# Replacements in an antibody Fv modelled against an enamine/imine deaminase

The binder covered one face of a helix, and the loops around it, on an enamine/imine deaminase from Pseudomonadota. Charged side chains lay beside small hydrophobic patches on the helix, and one neighbouring loop was rich in alanine and glycine. All structures were modelled, so every binding effect below is a prediction and not a measurement.

Target sequence: MSDIERSHTGTRMSQIVKHGDTIYLAGQVGTAGASVAQQTQDCLDKIDALLAEAGSDNTRILQCVIWLADMADFEEMNGVWDAWVPEGHAPARACGEAKLARPDLLVELIVTAAAK

Starting Fv: VH: DVQLQESGPSLVKPSQTLSLTCSVTGDSKSNNGVSWIRKFPGNRLEYMGFVFSNGQTEYNPSLKSRISITRDTSKNQYYLDLNSVTTEDTATYYCANVNLDYWGQGTLVTVSA VL: DIVLTQSPATLSVTPGNSVSLSCRASQSIIIFLHWYQQKSHESPRLLIKYALLSVSGIPSRFSGSGSGTDFTLSINSVETEDFGMYFCQQSQDDPFTFGGGTKLEIK

The prefixes H: and L: mark the binder's heavy and light chains, each numbered sequentially, and unprefixed residues belong to the target. Each mutant was compared with the parent, the best design at that point.

## 1. Mutant in CDR-L1

The predicted effect of L:p.Ile31Val on binding was positive. Isoleucine had rested against Ala49 and Leu50, whereas valine kept only Leu50. The smaller side chain may have fitted the helix more easily, though the contacts showed no gain. This mutant became the parent.

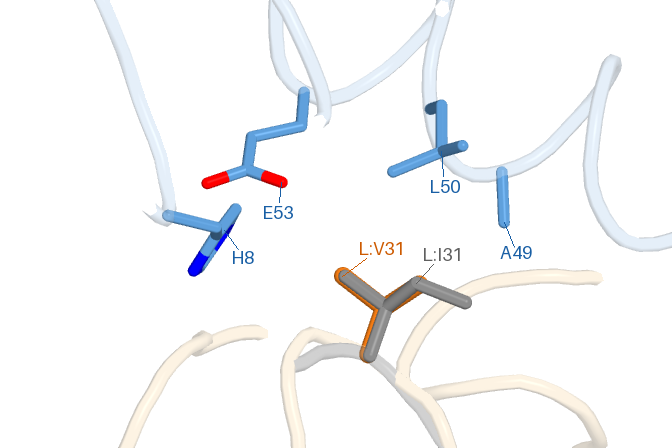
L:p.Ile31Val near His8, Ala49, Leu50 and Glu53, with the old side chain gray, the new one orange and target residues blue. In every panel, a dashed line is a polar contact in that particular model; the text follows the consensus of the predictions, so the two can differ.

## 2. Mutant in CDR-H2 and CDR-L2

With H:p.Phe52Tyr, L:p.Tyr50Ile and L:p.Leu53Phe introduced, predicted affinity fell. H:Phe52 had covered Thr31 through Ala34; tyrosine kept only Ala32 and hydrogen-bonded to Arg102. Both light-chain positions retained their partners. H:Glu58 gained a salt bridge to Arg102, but L:Val31 left Leu50 and L:Ser67 lost its bond to Glu53, suggesting a shifted pose. The parent was kept.

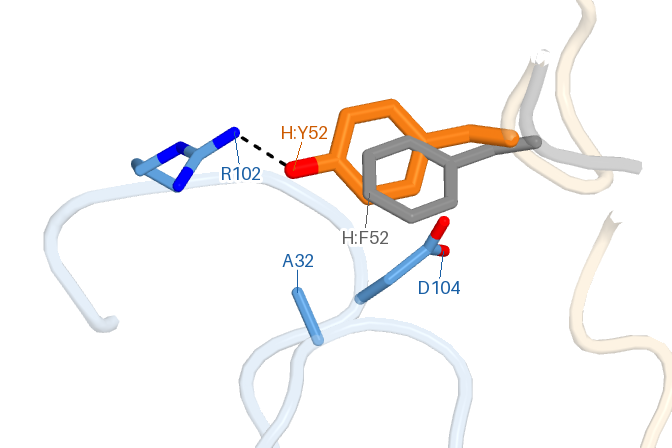
H:p.Phe52Tyr with Ala32, Arg102 and Asp104, the old binder superposed on the new pose.

## 3. Mutant in CDR-L1 and CDR-L2

For L:p.Ile30Lys, L:p.Phe32Tyr and L:p.Leu53Ile, predicted binding worsened sharply. In the parent, L:Ile30 met His8 and Gln15, L:Phe32 met Lys46, and L:Leu53 met Asp45, Asp48 and Ala49. The mutant could not be placed reliably, leaving the cause unresolved, and was dropped.

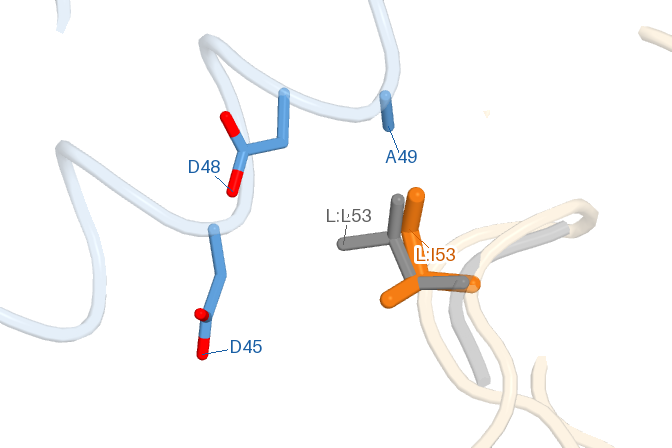
L:p.Leu53Ile beside Asp45, Asp48 and Ala49.

## 4. Mutant in CDR-L2

The L:p.Tyr50Asp replacement greatly reduced predicted affinity. The tyrosine had lain across Asp45 and Lys46, and no dependable pose emerged without it. Aspartate probably both removed a broad packing surface and brought negative charge near Asp42 and Asp45. L:Tyr50 stayed.

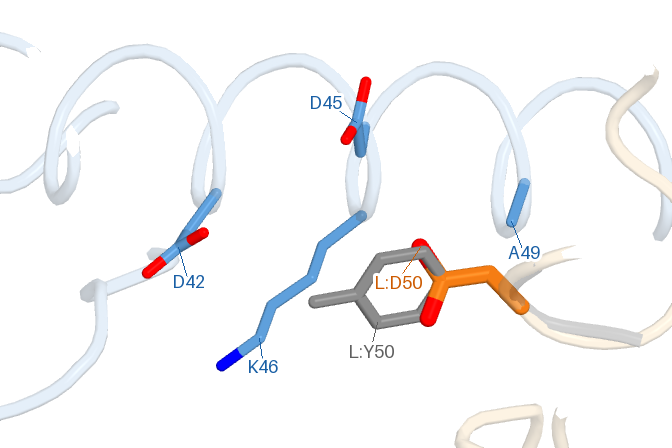
L:p.Tyr50Asp with Asp42, Asp45, Lys46 and Ala49, the mutant superposed on the parent's pose.

## 5. Mutant in CDR-L1

The computed effect of L:p.Ser28Tyr with L:p.Phe32Leu was negative. Serine had only grazed His8, while tyrosine packed against it and formed a hydrogen bond. Leucine, however, scarcely reached Lys46, which phenylalanine had covered. The two effects could not be separated, and neither replacement was kept.

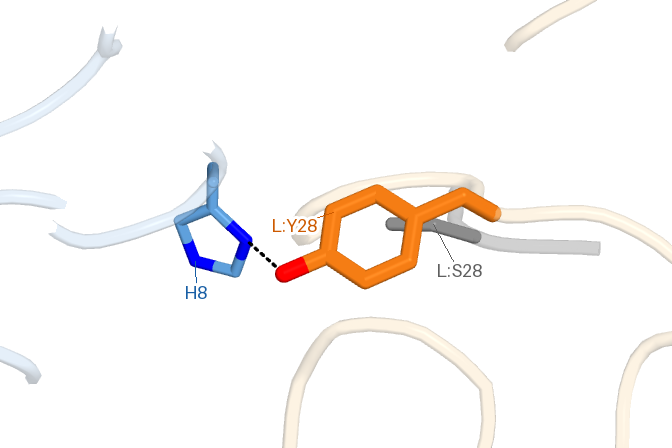
L:p.Ser28Tyr beside His8.

## 6. Mutant in CDR-H1

With H:p.Asn32Asp introduced, predicted affinity rose. In the parent, asparagine only brushed Ala34, Ser35 and Gln38. Aspartate packed against Ala34 and Ser35 and hydrogen-bonded to both the backbone and side chain of Ser35, plausibly because a carboxylate offers two acceptors. L:Val31 also gained contact with Ala49, and L:Leu52 with Glu53. This became the parent.

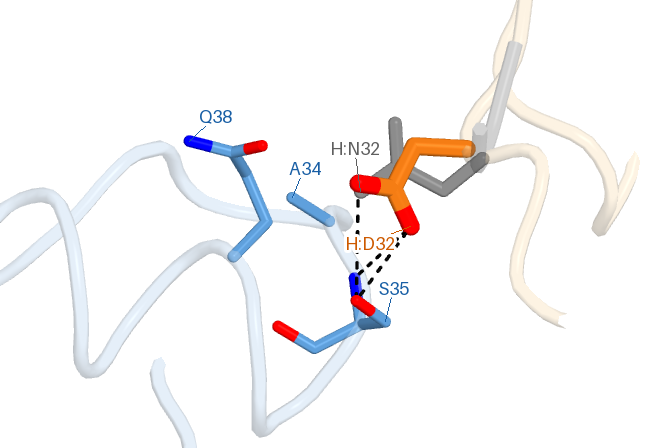
H:p.Asn32Asp with Ala34, Ser35 and Gln38.

## 7. Mutant in CDR-H1, CDR-L1 and CDR-L2

For H:p.Asp32Ser, L:p.Ile30His and L:p.Tyr50Met, modelled binding became much worse. The original residues had engaged three separate patches: Ala34 and Ser35, His8 and Gln15, and Asp45 and Lys46. No trustworthy pose was found, perhaps because all three were disturbed at once. The parent stood.

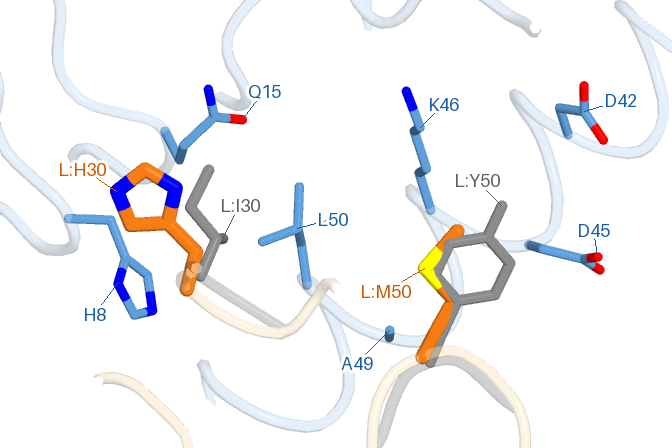
L:p.Tyr50Met and L:p.Ile30His with His8, Gln15, Asp42, Asp45, Lys46, Ala49 and Leu50.

## 8. Mutant in CDR-H2 and CDR-L1

Together, H:p.Asn54Asp, L:p.Ser28Asp and L:p.Ile30Leu greatly reduced predicted affinity. H:Asp54 lost asparagine's faint touch on Gly33, L:Asp28 gained packing and a hydrogen bond at His8, and L:Leu30 still met His8 and Gln15. Elsewhere, L:Lys49 stopped packing against Asp45 and L:Leu52 against Glu53. Added negative charge may have suited this largely acidic surface poorly, but no replacement was isolated. The mutant was discarded.

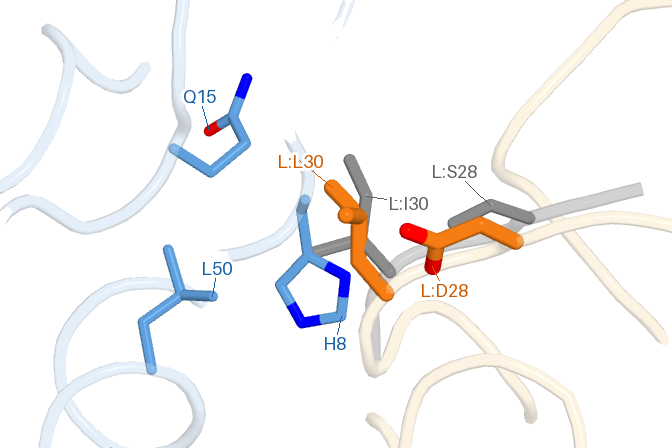
L:p.Ile30Leu and L:p.Ser28Asp with His8, Gln15 and Leu50.

## 9. Mutant in CDR-L1

The predicted effect of L:p.Ile30Phe was strongly negative. Phenylalanine met His8 and Gln15 just as isoleucine had, and only the contact of L:Leu52 with Glu53 disappeared. That hardly explained so large a drop; the site may favor isoleucine's compact, branched shape. L:Ile30 was retained.

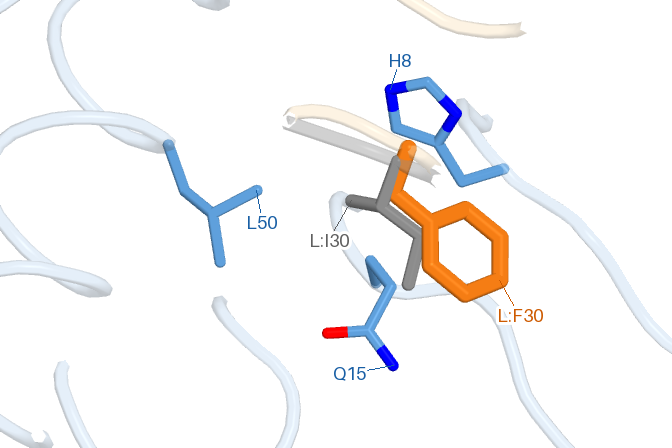
L:p.Ile30Phe with His8, Gln15 and Leu50.

## 10. Mutant in CDR-H2

With H:p.Phe52Ala and H:p.Ser53Val introduced, computed affinity rose. Alanine touched only Gly33, where the ring had spanned Thr31 through Ala34. H:Val53 formed a backbone-to-backbone hydrogen bond with Gly33, whereas serine had made no lasting contact. H:Phe50 settled onto Ala32 and Gly33, and H:Gln56 traded a bond to Asp104 for packing on Pro103, while two light-chain contacts with the helix lapsed. Less bulk may have let the loops approach more closely. The pair was carried forward.

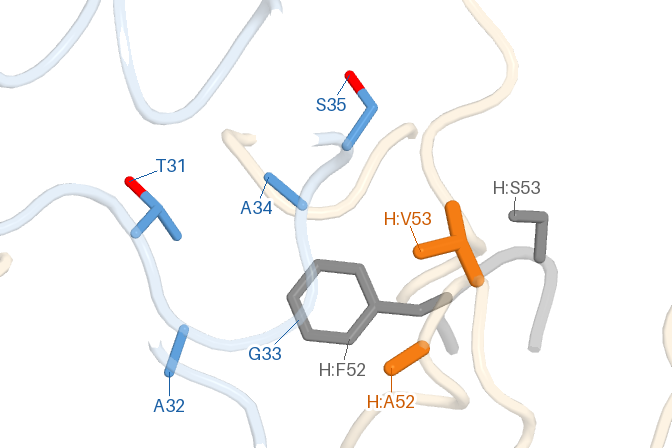
H:p.Phe52Ala and H:p.Ser53Val against Thr31, Ala32, Gly33, Ala34 and Ser35.

## 11. Mutant in CDR-L2

For L:p.Leu53Phe alone, predicted binding worsened. Leucine had contacted Asp45 and Ala49; phenylalanine kept Ala49 but exchanged Asp45 for Asp48. L:Val31 regained Ala49, while H:Phe50 lost Ala32. The rigid ring may have sat less well on the helix, and leucine stayed.

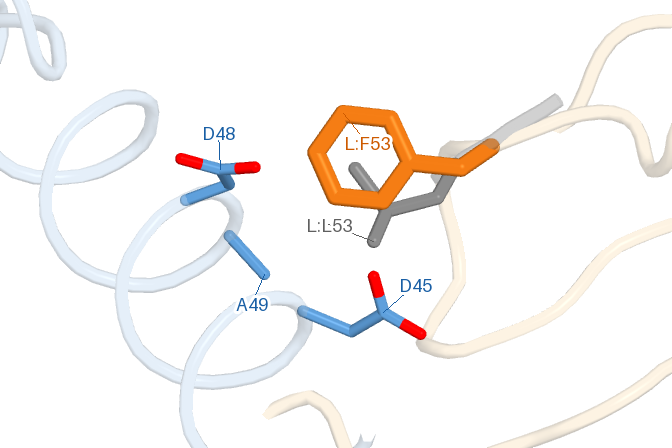
L:p.Leu53Phe with Asp45, Asp48 and Ala49.

## 12. Mutant in CDR-H3 and CDR-L2

The H:p.Asn99Thr and L:p.Leu53Arg replacements sharply reduced modelled affinity. H:Asn99 had hydrogen-bonded to Thr31 and Asp42 and packed against Thr31 and Gln38; the shorter threonine only skimmed them. L:Arg53 kept Ala49 and formed a salt bridge with Asp48 but left Asp45. Heavy-chain contacts with Ala32, Gly33 and Pro103 were also lost, apparently outweighing the new charge pair. The parent was kept.

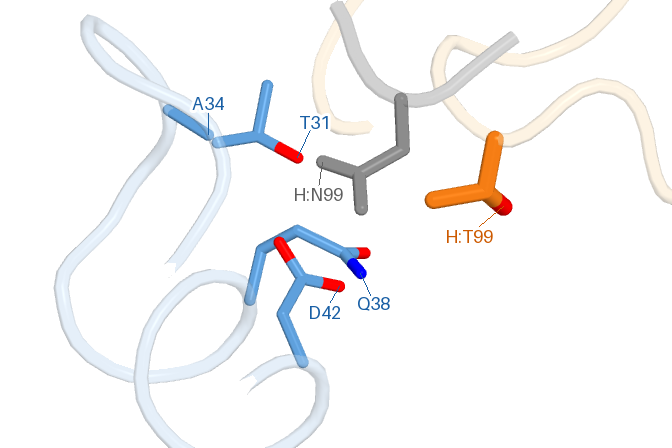
H:p.Asn99Thr with Thr31, Ala34, Gln38 and Asp42.

## 13. Mutant in CDR-H3, CDR-L1 and CDR-L2

The joint predicted effect of H:p.Asp101Tyr, L:p.Phe32Asn and L:p.Leu52Val was positive. H:Tyr101 lightly touched Gln38, Asp42 and Asp45, where aspartate had grazed only Gln38. L:Asn32 largely gave up the packing on Lys46, and L:Val52 met Ala49 in place of Ala52. L:Tyr50 gained packing and a hydrogen bond at Asp42, and L:Val31 regained Ala49, although heavy-chain interactions with Thr31, Ala32 and Pro103 were lost. Removing a carboxylate near the acidic helix may have helped, but the credit could not be divided. All three entered the parent.

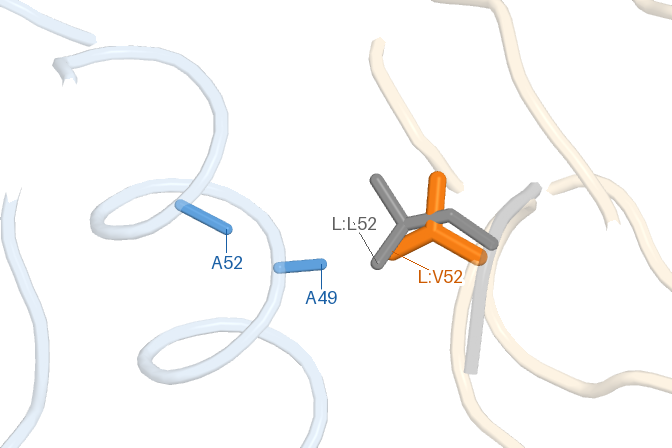
L:p.Leu52Val with Ala49 and Ala52.

## 14. Mutant in CDR-H1

With H:p.Asp32Gln introduced, predicted affinity held about steady. Glutamine lost both hydrogen bonds to Ser35 and only brushed Gly33, Ala34, Ser35 and Gln38, while H:Gln56 regained Pro103. Those bonds therefore seemed dispensable in this background. The parent kept aspartate.

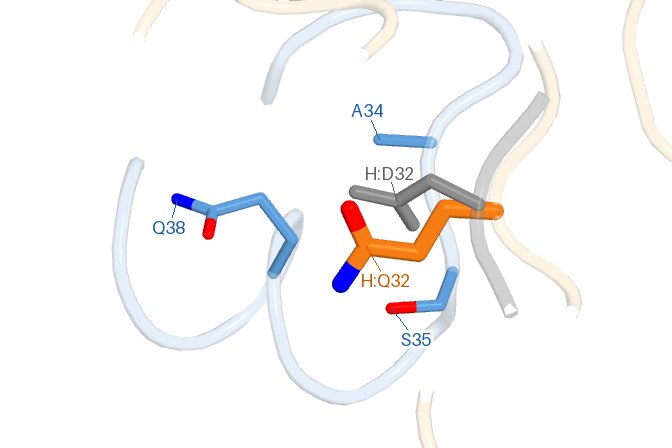
H:p.Asp32Gln with Ala34, Ser35 and Gln38.

## 15. Mutant in CDR-H2

For H:p.Phe50His, computed binding was essentially unchanged. Phenylalanine had rested on Gly33, and the smaller, more polar histidine just reached Ala32 and Gly33. This contact probably contributed little, and the parent remained.

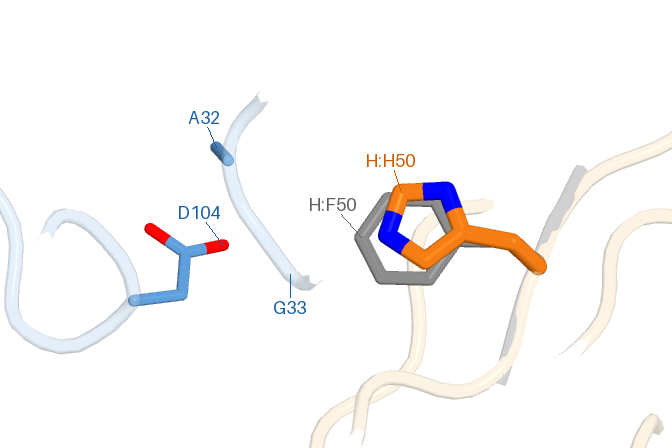
H:p.Phe50His with Ala32, Gly33 and Asp104.

## 16. Mutant in CDR-L1, CDR-L2 and the framework

Together, L:p.Ile30Leu, L:p.Lys49Arg and L:p.Tyr50Arg greatly reduced predicted affinity. L:Leu30 kept His8 and Gln15, and L:Arg49 preserved the salt bridge to Asp45. L:Arg50 replaced tyrosine's hydrogen bond to Asp42 with a salt bridge but put positive charge beside Lys46. Repulsion may have contributed, as may L:Leu30, which also appeared in mutant 8. The mutant was dropped.

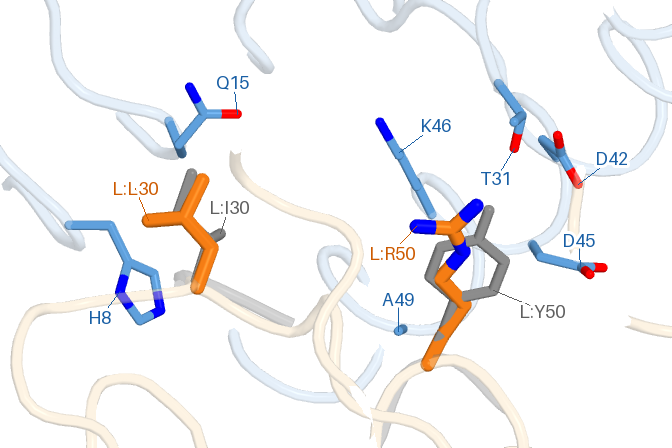
L:p.Tyr50Arg and L:p.Ile30Leu with His8, Gln15, Thr31, Asp42, Asp45, Lys46 and Ala49.

## The resulting design

Mutant 13 was the best overall, with a confidently modelled interface and much better predicted binding than the starting Fv. It carried H:p.Asn32Asp, H:p.Phe52Ala, H:p.Ser53Val, H:p.Asp101Tyr, L:p.Ile31Val, L:p.Phe32Asn and L:p.Leu52Val.

Final Fv: VH: DVQLQESGPSLVKPSQTLSLTCSVTGDSKSNDGVSWIRKFPGNRLEYMGFVAVNGQTEYNPSLKSRISITRDTSKNQYYLDLNSVTTEDTATYYCANVNLYYWGQGTLVTVSA VL: DIVLTQSPATLSVTPGNSVSLSCRASQSIIVNLHWYQQKSHESPRLLIKYAVLSVSGIPSRFSGSGSGTDFTLSINSVETEDFGMYFCQQSQDDPFTFGGGTKLEIK

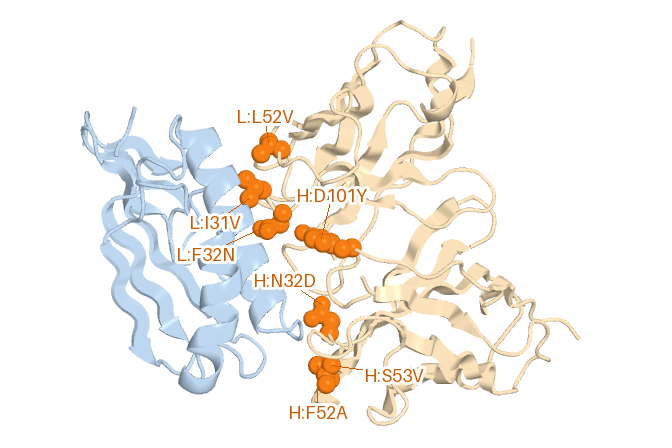
The final complex, with the target pale blue, the binder pale orange and side chains differing from the start as orange spheres.

## What the target wanted

On the helix, the predictions favored L:Tyr50, a neutral aromatic that spanned Asp42, Asp45 and Lys46 and hydrogen-bonded to Asp42. Beside it, L:Lys49 paired with Asp45. Modest aliphatic side chains suited the rest: L:Val31 on Ala49 and Leu50, L:Val52 on Ala49, L:Leu53 on Asp45 and Asp48, and L:Ile30 on the nearby His8 and Gln15.

At the Gly33 loop, they favored H:Ala52 paired with H:Val53, and aspartate over asparagine at H:32, although glutamine later did about as well. H:Asn99 rested on Thr31 and Gln38. At the edges, H:Glu58 and L:Asp94 formed salt bridges with Arg102, and L:Ser67 bonded to His8 and Glu53, though none was tested by replacement.

The clearest things to avoid were phenylalanine at L:30 or L:53 and aspartate at L:50, each unfavorable alone. Every mutant that altered L:Ile30 or L:Tyr50 fared worse, and a new salt bridge or hydrogen bond was no guarantee of better predicted binding.